# Nanobody Mutations at the Surface of an HxlR-Family Regulator

Target, an HxlR-family transcriptional regulator from Bacillales: MTIEERENIKITLDKVCGKWKAVILMELVGKTLRFSEIKQQLQQINHQTLIKQLKELEHDGLVLRHAYAVVPPKVEYSLTGYGESLESLLRELEKWGREHKMKMEEEGKSSSGSSGC

Starting nanobody: QVQLQESGGGLVQPGGSLRLSCAASGFTFSIYDMSWVRQAPGEGREWVSYIIGRRGTAYYADSVKGRFTIARDNVKNTLYLLMDSLKSDDTAVYYCARADIFKTDISSLSSFDVWGQGTQVTVSS

Modelled complex:
């Protein structure tokens, strides 16, 4: 593996790694959701963590935050066009994880894991 | 050599319809969000509409909601604005604009990093 290939992989990991970023991005594939709806889908993420994750994803140009000028206030999240370009990568990550889980179950092993990148 | 080139402007009567096109080149069109912005005579630029890349979720200024439709063709690298029920207030130069990936306010003009030259739309009886 070349130095360039290694650096390119690290760039990708910097954007999707951690406990929550990839799953937040996947929740937004094909959807526009409010903060509370994202939090409900993830269930175990605390409020302040989700705020931080969404701000980082927005800063990286992957998530669009749109605040409507209405009463009561309405804020929605979606993928940007750039964020949508990650969809195939995220689906391959899910596919590999699913296949790994099946292999571990065939060998009688636990397939539970923590993504710490 | 990132370029946006608008076309399809013209003179139309009130209540008429018009379709604007914007040809994009020099970048991967499908991953960029796109927008229409207009500038009436003697006024500043006013955001009109915004469309997300592949999925095409669309947003509109209140002044055009229900009358204008933004659309894109990612095969032809073309952005469209379909304008119905045109009013004299819609007379303006219409600009195609590409959203900067790192700008999150879809209605702020500072969010757009590439602009076309504009096409004139005139609505008069």
């Amino acid at each position: 593996m070349t130095i360039e290939e290694r650096e390119n992989i690290k760039i990708t990991l910097d954007k999707v790694c951690g406990k929550w970023k990839a799953v937040i991005l996947m929740e937004l594939v094909g959807k526009t959701l409010r903060f509370s709806e994202i939090k409900q889908q993830l269930q175990q993420i605390n409020h302040q963590t989700l705020i931080k994750q969404l701000k980082e994803l927005e800063h990286d140009g992957l998530v669009l935050r749109h605040a409507y000028a209405v009463v009561p206030p309405k804020v929605e999240y979606s993928l940007t066009g750039y964020g949508e370009s990650l969809e195939s990568l995220l689906r391959e990550l899910e596919k590999w994880g699913r296949e790994h889980k099946m292999k571990m179950e065939e060998e009688g092993k636990s397939s539970s894991g923590s993504s710490g990148c | 050599q990132v370029q946006l080139q608008e076309s399809g402007g013209g003179l139309v009567q009130p209540g008429g319809s018009l379709r604007l096109s914007c040809a994009a080149s020099g970048f991967t069109f499908s991953i960029y969000d796109m927008s229409w912005v207009r500038q009436a005579p003697g006024e500043g630029r006013e955001w009109v509409s915004y469309i997300i890349g592949r999925r095409g979720t669309a947003y509109y200024a209140d002044s055009v909601k229900g009358r204008f439709t933004i659309a894109r063709d990612n095969v032809k690298n073309t952005l469209y604005l379909l304008m119905d029920s045109l009013k004299s207030d819609d007379t303006a130069v219409y600009y195609c604009a590409r959203a900067d990936i790192f700008k999150t306010d879809i209605s702020s003009l500072s969010s757009f990093d590439v602009w076309g030259q504009g096409t004139q739309v005139t609505v008069s009886s």

The starting nanobody set CDR1 against target Thr80, Gly81 and Tyr82. CDR2 spanned target Leu64 and His66 on one side and Gly30 and Glu84 on the other, while CDR3 reached target Glu58 and Asp60. Numbering is sequential along each chain and follows no antibody scheme. All structures were modeled, so every effect on binding is a prediction rather than a measurement.

## CDR1 and the CDR2 tip

Trial 1 changed binder Ile31 to Ser, Asp33 to Phe and Arg55 to Tyr. On the target, Ile31 had touched Tyr82, Asp33 had met Thr80 and Gly81, and Arg55 had lain against Gly30 and Glu84. The complex was predicted to form less readily. No reliable pose emerged, and no individual mutation could be blamed.

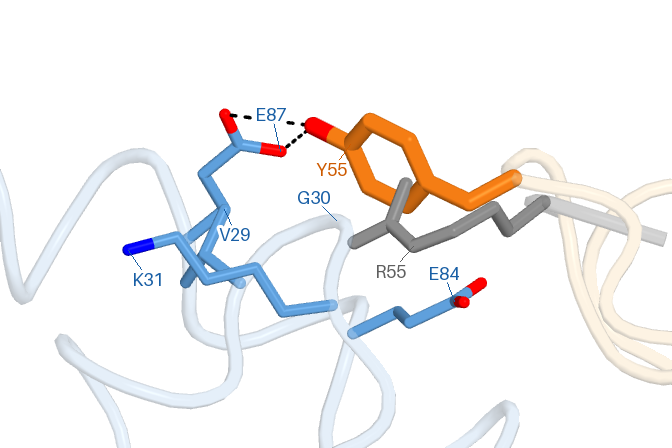
Binder Arg55 to Tyr near target Gly30, Glu84 and Glu87, with the old side chain gray, the new one orange and target residues blue. Each close-up shows one of several predicted models, with close polar atoms joined by dashes; the discussion ignores those that don't recur across predictions.

Trial 2 changed binder Ile31, which rested on target Tyr82 and shared a backbone hydrogen bond with it, to Arg. Predicted binding worsened. The pose was uncertain, but a long, charged side chain may suit that aromatic ring less than a compact, nonpolar one.

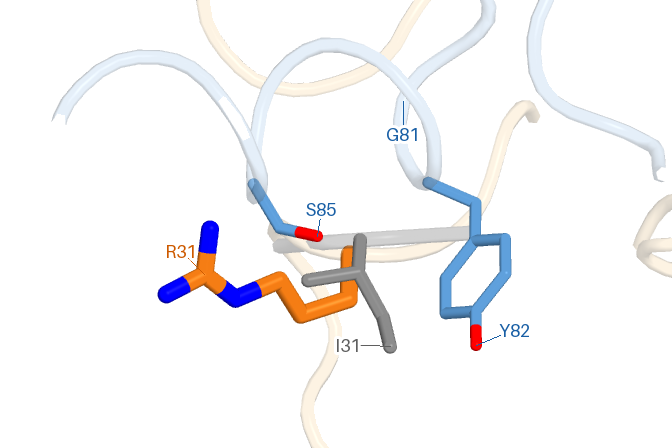
Binder Ile31 to Arg beside target Gly81, Tyr82 and Ser85.

Trial 3 changed binder Asp33 to Ser. The aspartate had touched target Thr80 and hydrogen-bonded to the Gly81 backbone. The variant was expected to hold the target more loosely than the parent sequence, still the starting nanobody. Its placement was unresolved, though serine may be too short to reach that backbone.

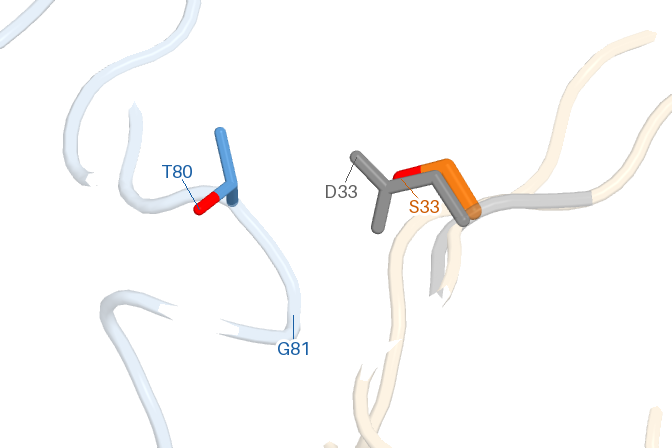
Binder Asp33 to Ser beside target Thr80 and Gly81.

Trial 4 changed binder Arg54, which lay against target Glu84 and Ser85, to Lys. The computed advantage went to the variant, which became the parent sequence. Lys54 kept the backbone hydrogen bond to target Glu84 but lost the packing, so the contacts did not explain the gain.

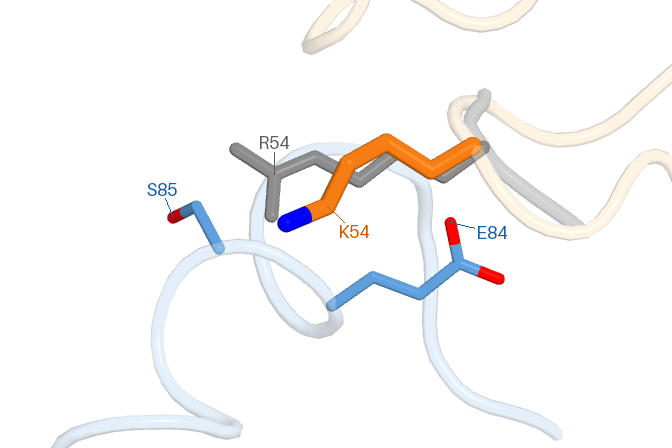
Binder Arg54 to Lys beside target Glu84 and Ser85.

## The acidic patches

Trial 5 changed binder Asp33 to Gln, Phe102 to Ala and Thr104 to Ser. These had contacted target Gly81, Asp60 and Glu58, respectively. The nanobody was predicted to attach less firmly. No dependable pose was found, leaving disrupted hydrogen bonding and loss of the aromatic ring both plausible causes.

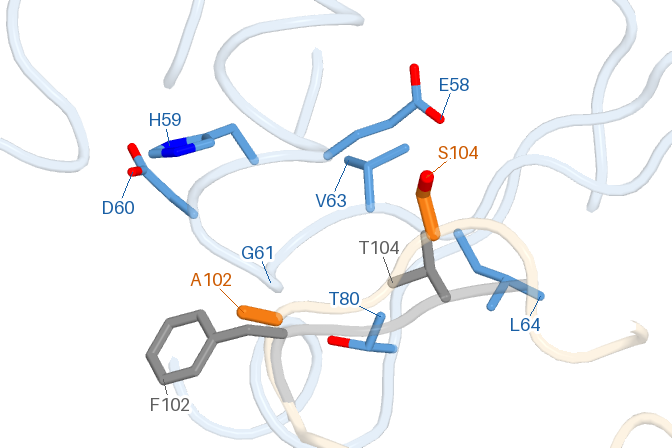
Binder Thr104 to Ser and Phe102 to Ala near target Glu58 and Asp60.

Trial 6 changed binder Ile52 to Asn, Arg55 to Asn and Phe102 to Met. Ile52 had touched target Thr80, and Phe102 target Asp60, while Arg55 had contacted target Gly30 and Glu84 and formed a salt bridge with Glu87. The complex was predicted to form far less readily. Lost packing and charge pairing may have contributed, but the pose was too uncertain to tell.

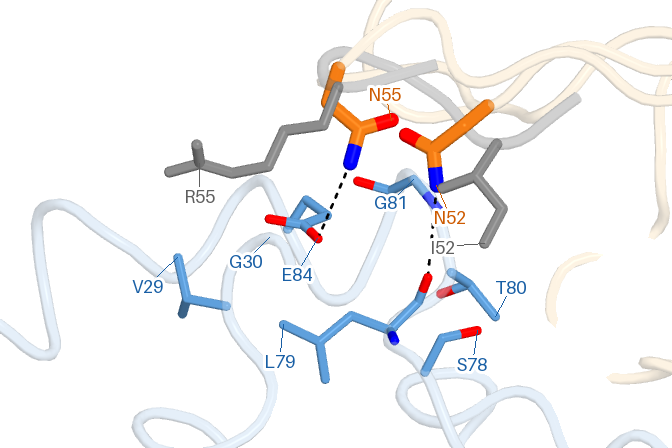
Binder Ile52 to Asn and Arg55 to Asn near target Gly30, Thr80 and Glu84.

Trial 7 changed only binder Arg55 to Tyr. Although paired with target Glu87, the arginine had also sat near the like charge of target Arg91. Modeled binding improved, and the mutation was retained. Tyr55 lay against target Val29, Gly30, Glu84 and Glu87, kept the backbone bond to Glu84 and hydrogen-bonded to Glu87. Binder Lys54 took over the salt bridge. The neutral ring probably added packing while relieving repulsion. This suggested that its companions caused the loss in trial 1, although that variant also lacked Lys54.

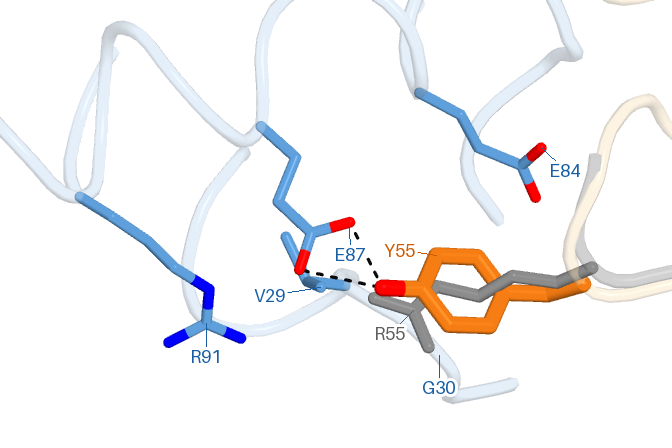
Binder Arg55 to Tyr among target Val29, Gly30, Glu84, Glu87 and Arg91.

## CDR3 and the His66 strand

Trial 8 changed binder Ile106, which rested on target Leu64 and His66, to Gln. The variant was expected to hold on more loosely than the parent sequence. Gln106 kept both contacts and added a hydrogen bond to His66, which perhaps failed to repay the cost of shielding a polar amide from water.

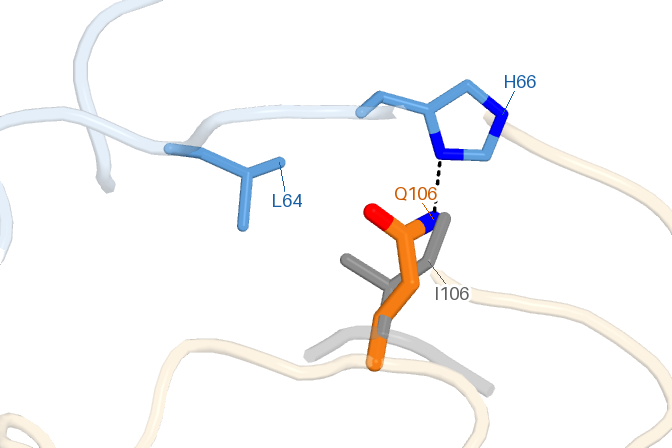
Binder Ile106 to Gln beside target Leu64 and His66.

Trial 9 combined binder Ile106 to Gln with Ala99 to Lys and Ser107 to Phe. Of the old residues, only Ile106 had steadily touched the target. The predicted advantage lay with the variant, and all three mutations were carried forward. Phe107 met target His66, Gln106 touched target Leu64, and binder Thr104 gained packing against target Glu58. Lys99 made no lasting contact. Since Gln106 alone had been unfavorable, Lys99, Phe107 or both presumably compensated.

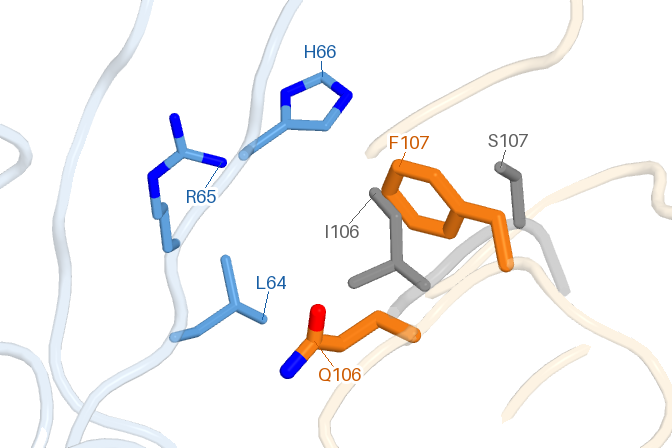
Binder Ile106 to Gln and Ser107 to Phe along target Leu64, Arg65 and His66.

Trial 10 changed binder Phe107, which leaned on target His66, to His. The nanobody was predicted to attach about as firmly, and Phe107 stayed. His107 only grazed His66, suggesting that close packing there was dispensable.

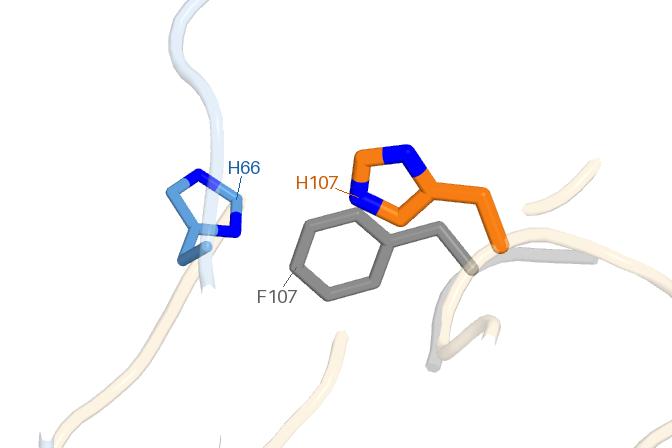
Binder Phe107 to His beside target His66.

## CDR2 and the center of the site

Trial 11 changed binder Lys54 to Ser, Tyr55 to Arg and Phe107 to Thr. The first two had engaged target Glu84 and Glu87, with Tyr55 also covering Val29 and Gly30, while Phe107 had touched target His66. The complex was predicted to form less readily. Ser54 hydrogen-bonded to Glu84, and Arg55 paired with Glu87 but packed only against Gly30. Thr107 had no stable partner, and binder Ile52 lost target Thr80. Reduced packing may have outweighed the new polar contacts.

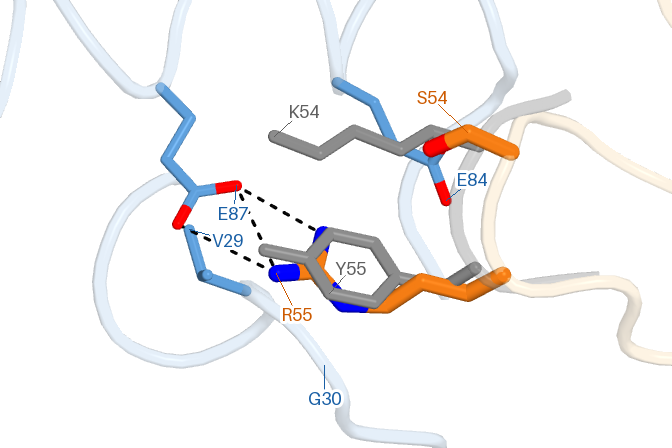
Binder Tyr55 to Arg and Lys54 to Ser near target Val29, Gly30, Glu84 and Glu87.

Trial 12 changed binder Ile52, seated against target Leu64 and Thr80, to Trp. Computed binding worsened sharply. The variant could not be placed reliably, probably because the indole was too bulky for this space.

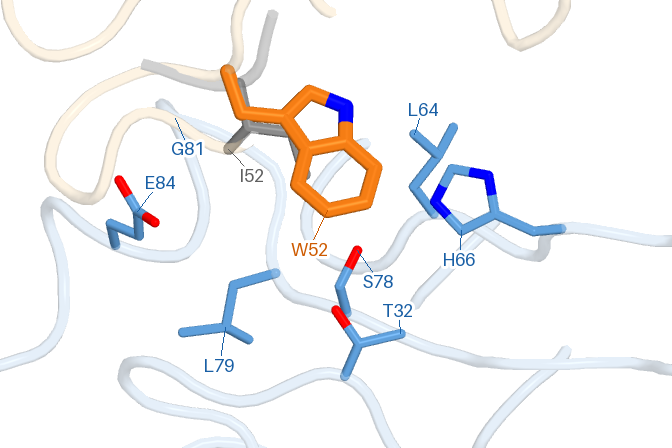
Binder Ile52 to Trp among target Leu64, Ser78, Leu79 and Glu84.

Trial 13 changed binder Tyr50 to Val, Tyr59 to His and Ile101 to Gln. On the target, both tyrosines had touched Leu64, Tyr59 also His66, and Ile101 had met Tyr82. The variant was expected to hold on far more loosely than the parent sequence. His59 kept its packing and hydrogen-bonded to target His66 and Ser78, but Val50 lost contact and Gln101 scarcely reached Tyr82. Binder Ile31 and Asp33 lost target Tyr82 and Thr80, respectively. Meanwhile, binder Asp62 reached target Ala69, and binder Lys65 met target Tyr68 near the like-charged Lys74. Losing hydrophobic support may have tilted the nanobody away from its CDR1 contacts.

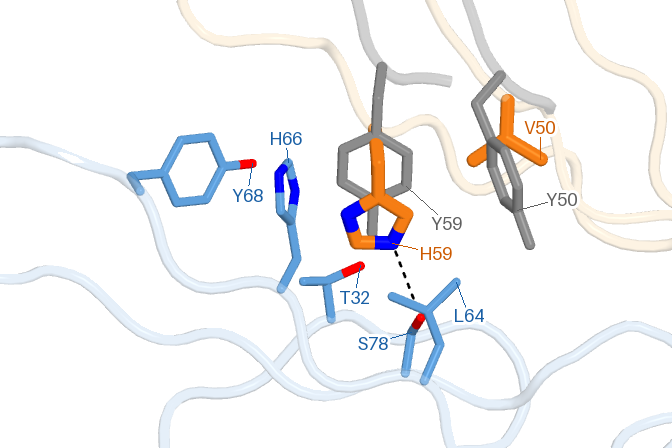
Binder Tyr59 to His and Tyr50 to Val near target Leu64, His66, Tyr68 and Ser78.

Trial 14 changed binder Gly53, which only brushed target Gly81 and Glu84, to Ala. The parent sequence held a large predicted advantage. Ala53 pressed against Gly81 and binder Tyr59 gained a hydrogen bond to target Ser78, but binder Ile31 lost its packing against target Tyr82. Even a methyl group may have wedged the surfaces apart.

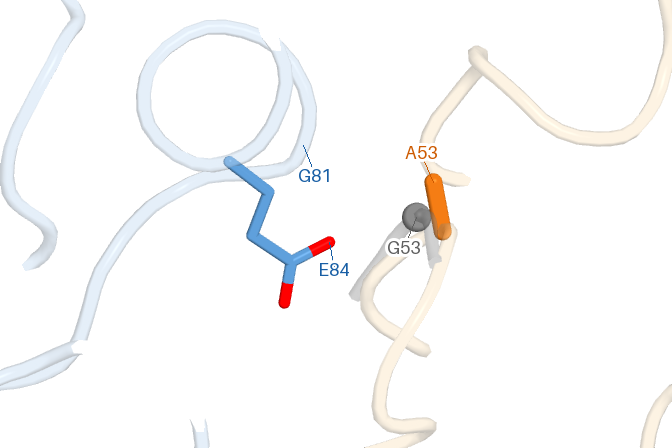
Binder Gly53 to Ala beside target Gly81 and Glu84.

Trial 15 changed binder Ile52 to Thr, Thr57 to Pro and Phe112 to Tyr. Ile52 had contacted target Leu64 and Thr80, Thr57 had skimmed target Thr32, and Phe112 had made no steady contact. The nanobody was predicted to attach more firmly, and all three mutations were kept. Thr52 lightly touched target Leu64, Ser78, Leu79 and Glu84, Pro57 settled against target Ser78, and Tyr112 remained unengaged. Binder Gln106 traded target Leu64 for a hydrogen bond to His66, while binder Lys54 lost its Glu84 packing and Glu87 salt bridge. Proline may have stiffened CDR2, but its contribution was not isolated.

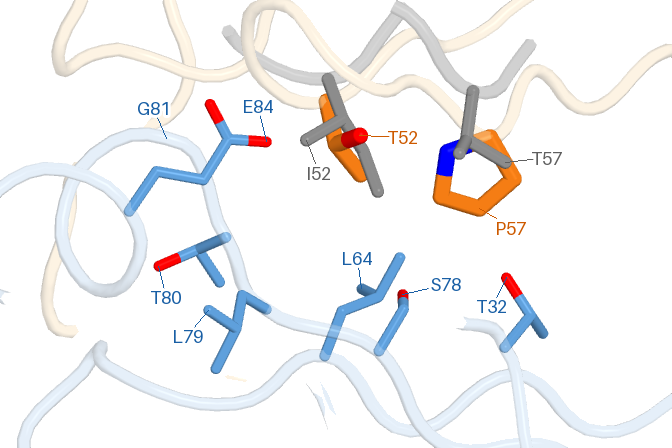
Binder Ile52 to Thr and Thr57 to Pro near target Thr32, Leu64, Ser78 and Thr80.

Trial 16 changed only binder Tyr59, which lay across target Leu64 and His66, to His. The complex was predicted to form less readily, and Tyr59 stayed. His59 touched and hydrogen-bonded to His66 but lost Leu64, suggesting that the larger ring's coverage mattered more than the added bond.

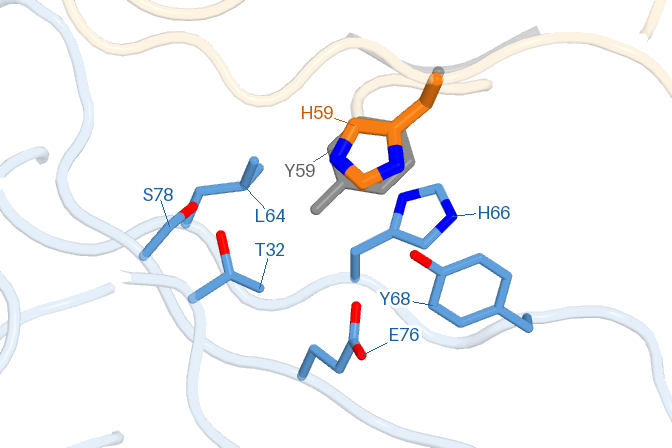
Binder Tyr59 to His near target Leu64, His66 and Ser78.

## The whole interface

The best design came from trial 15 and was predicted to bind far better than the starting nanobody. It carried the new residues Thr52, Lys54, Tyr55, Pro57, Lys99, Gln106, Phe107 and Tyr112.

Final nanobody: QVQLQESGGGLVQPGGSLRLSCAASGFTFSIYDMSWVRQAPGEGREWVSYITGKYGPAYYADSVKGRFTIARDNVKNTLYLLMDSLKSDDTAVYYCARKDIFKTDQFSLSSYDVWGQGTQVTVSS

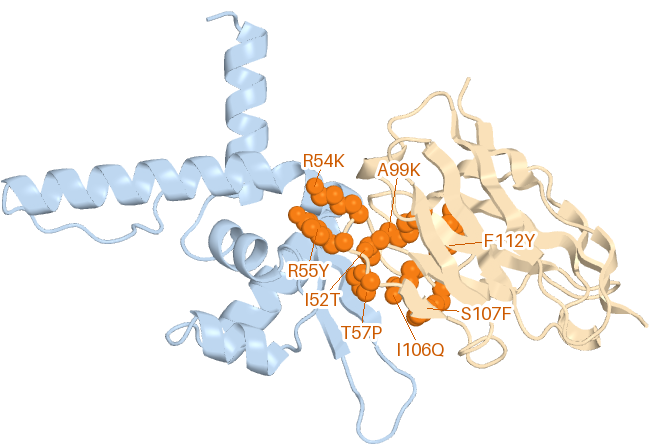
The final complex, with the target pale blue, the binder pale orange and side chains that differ from the start shown as orange spheres.

The predictions favored a binder that covered target Tyr82 with nonpolar Ile31 and Ile101, bonded to the target Gly81 backbone through Asp33, and laid aromatic Tyr50 and Tyr59 over target Leu64. Near target Glu84 and Glu87, they preferred binder Lys54 and a neutral, aromatic Tyr55 to arginines. Binder Phe102 and Thr104 met target Asp60 and Glu58, although they, like Tyr50 and Ile101, were varied only in combinations. Thr52 and Pro57 were likewise favored only as part of a group, and binder position 107 accepted Phe or His.

Among single mutations, the predictions weighed most heavily against added bulk at binder positions 52 and 53. They also disfavored Arg at 31, Ser at 33, and the lone exchanges of Tyr59 to His or Ile106 to Gln, even though each of those last two gained a hydrogen bond to target His66.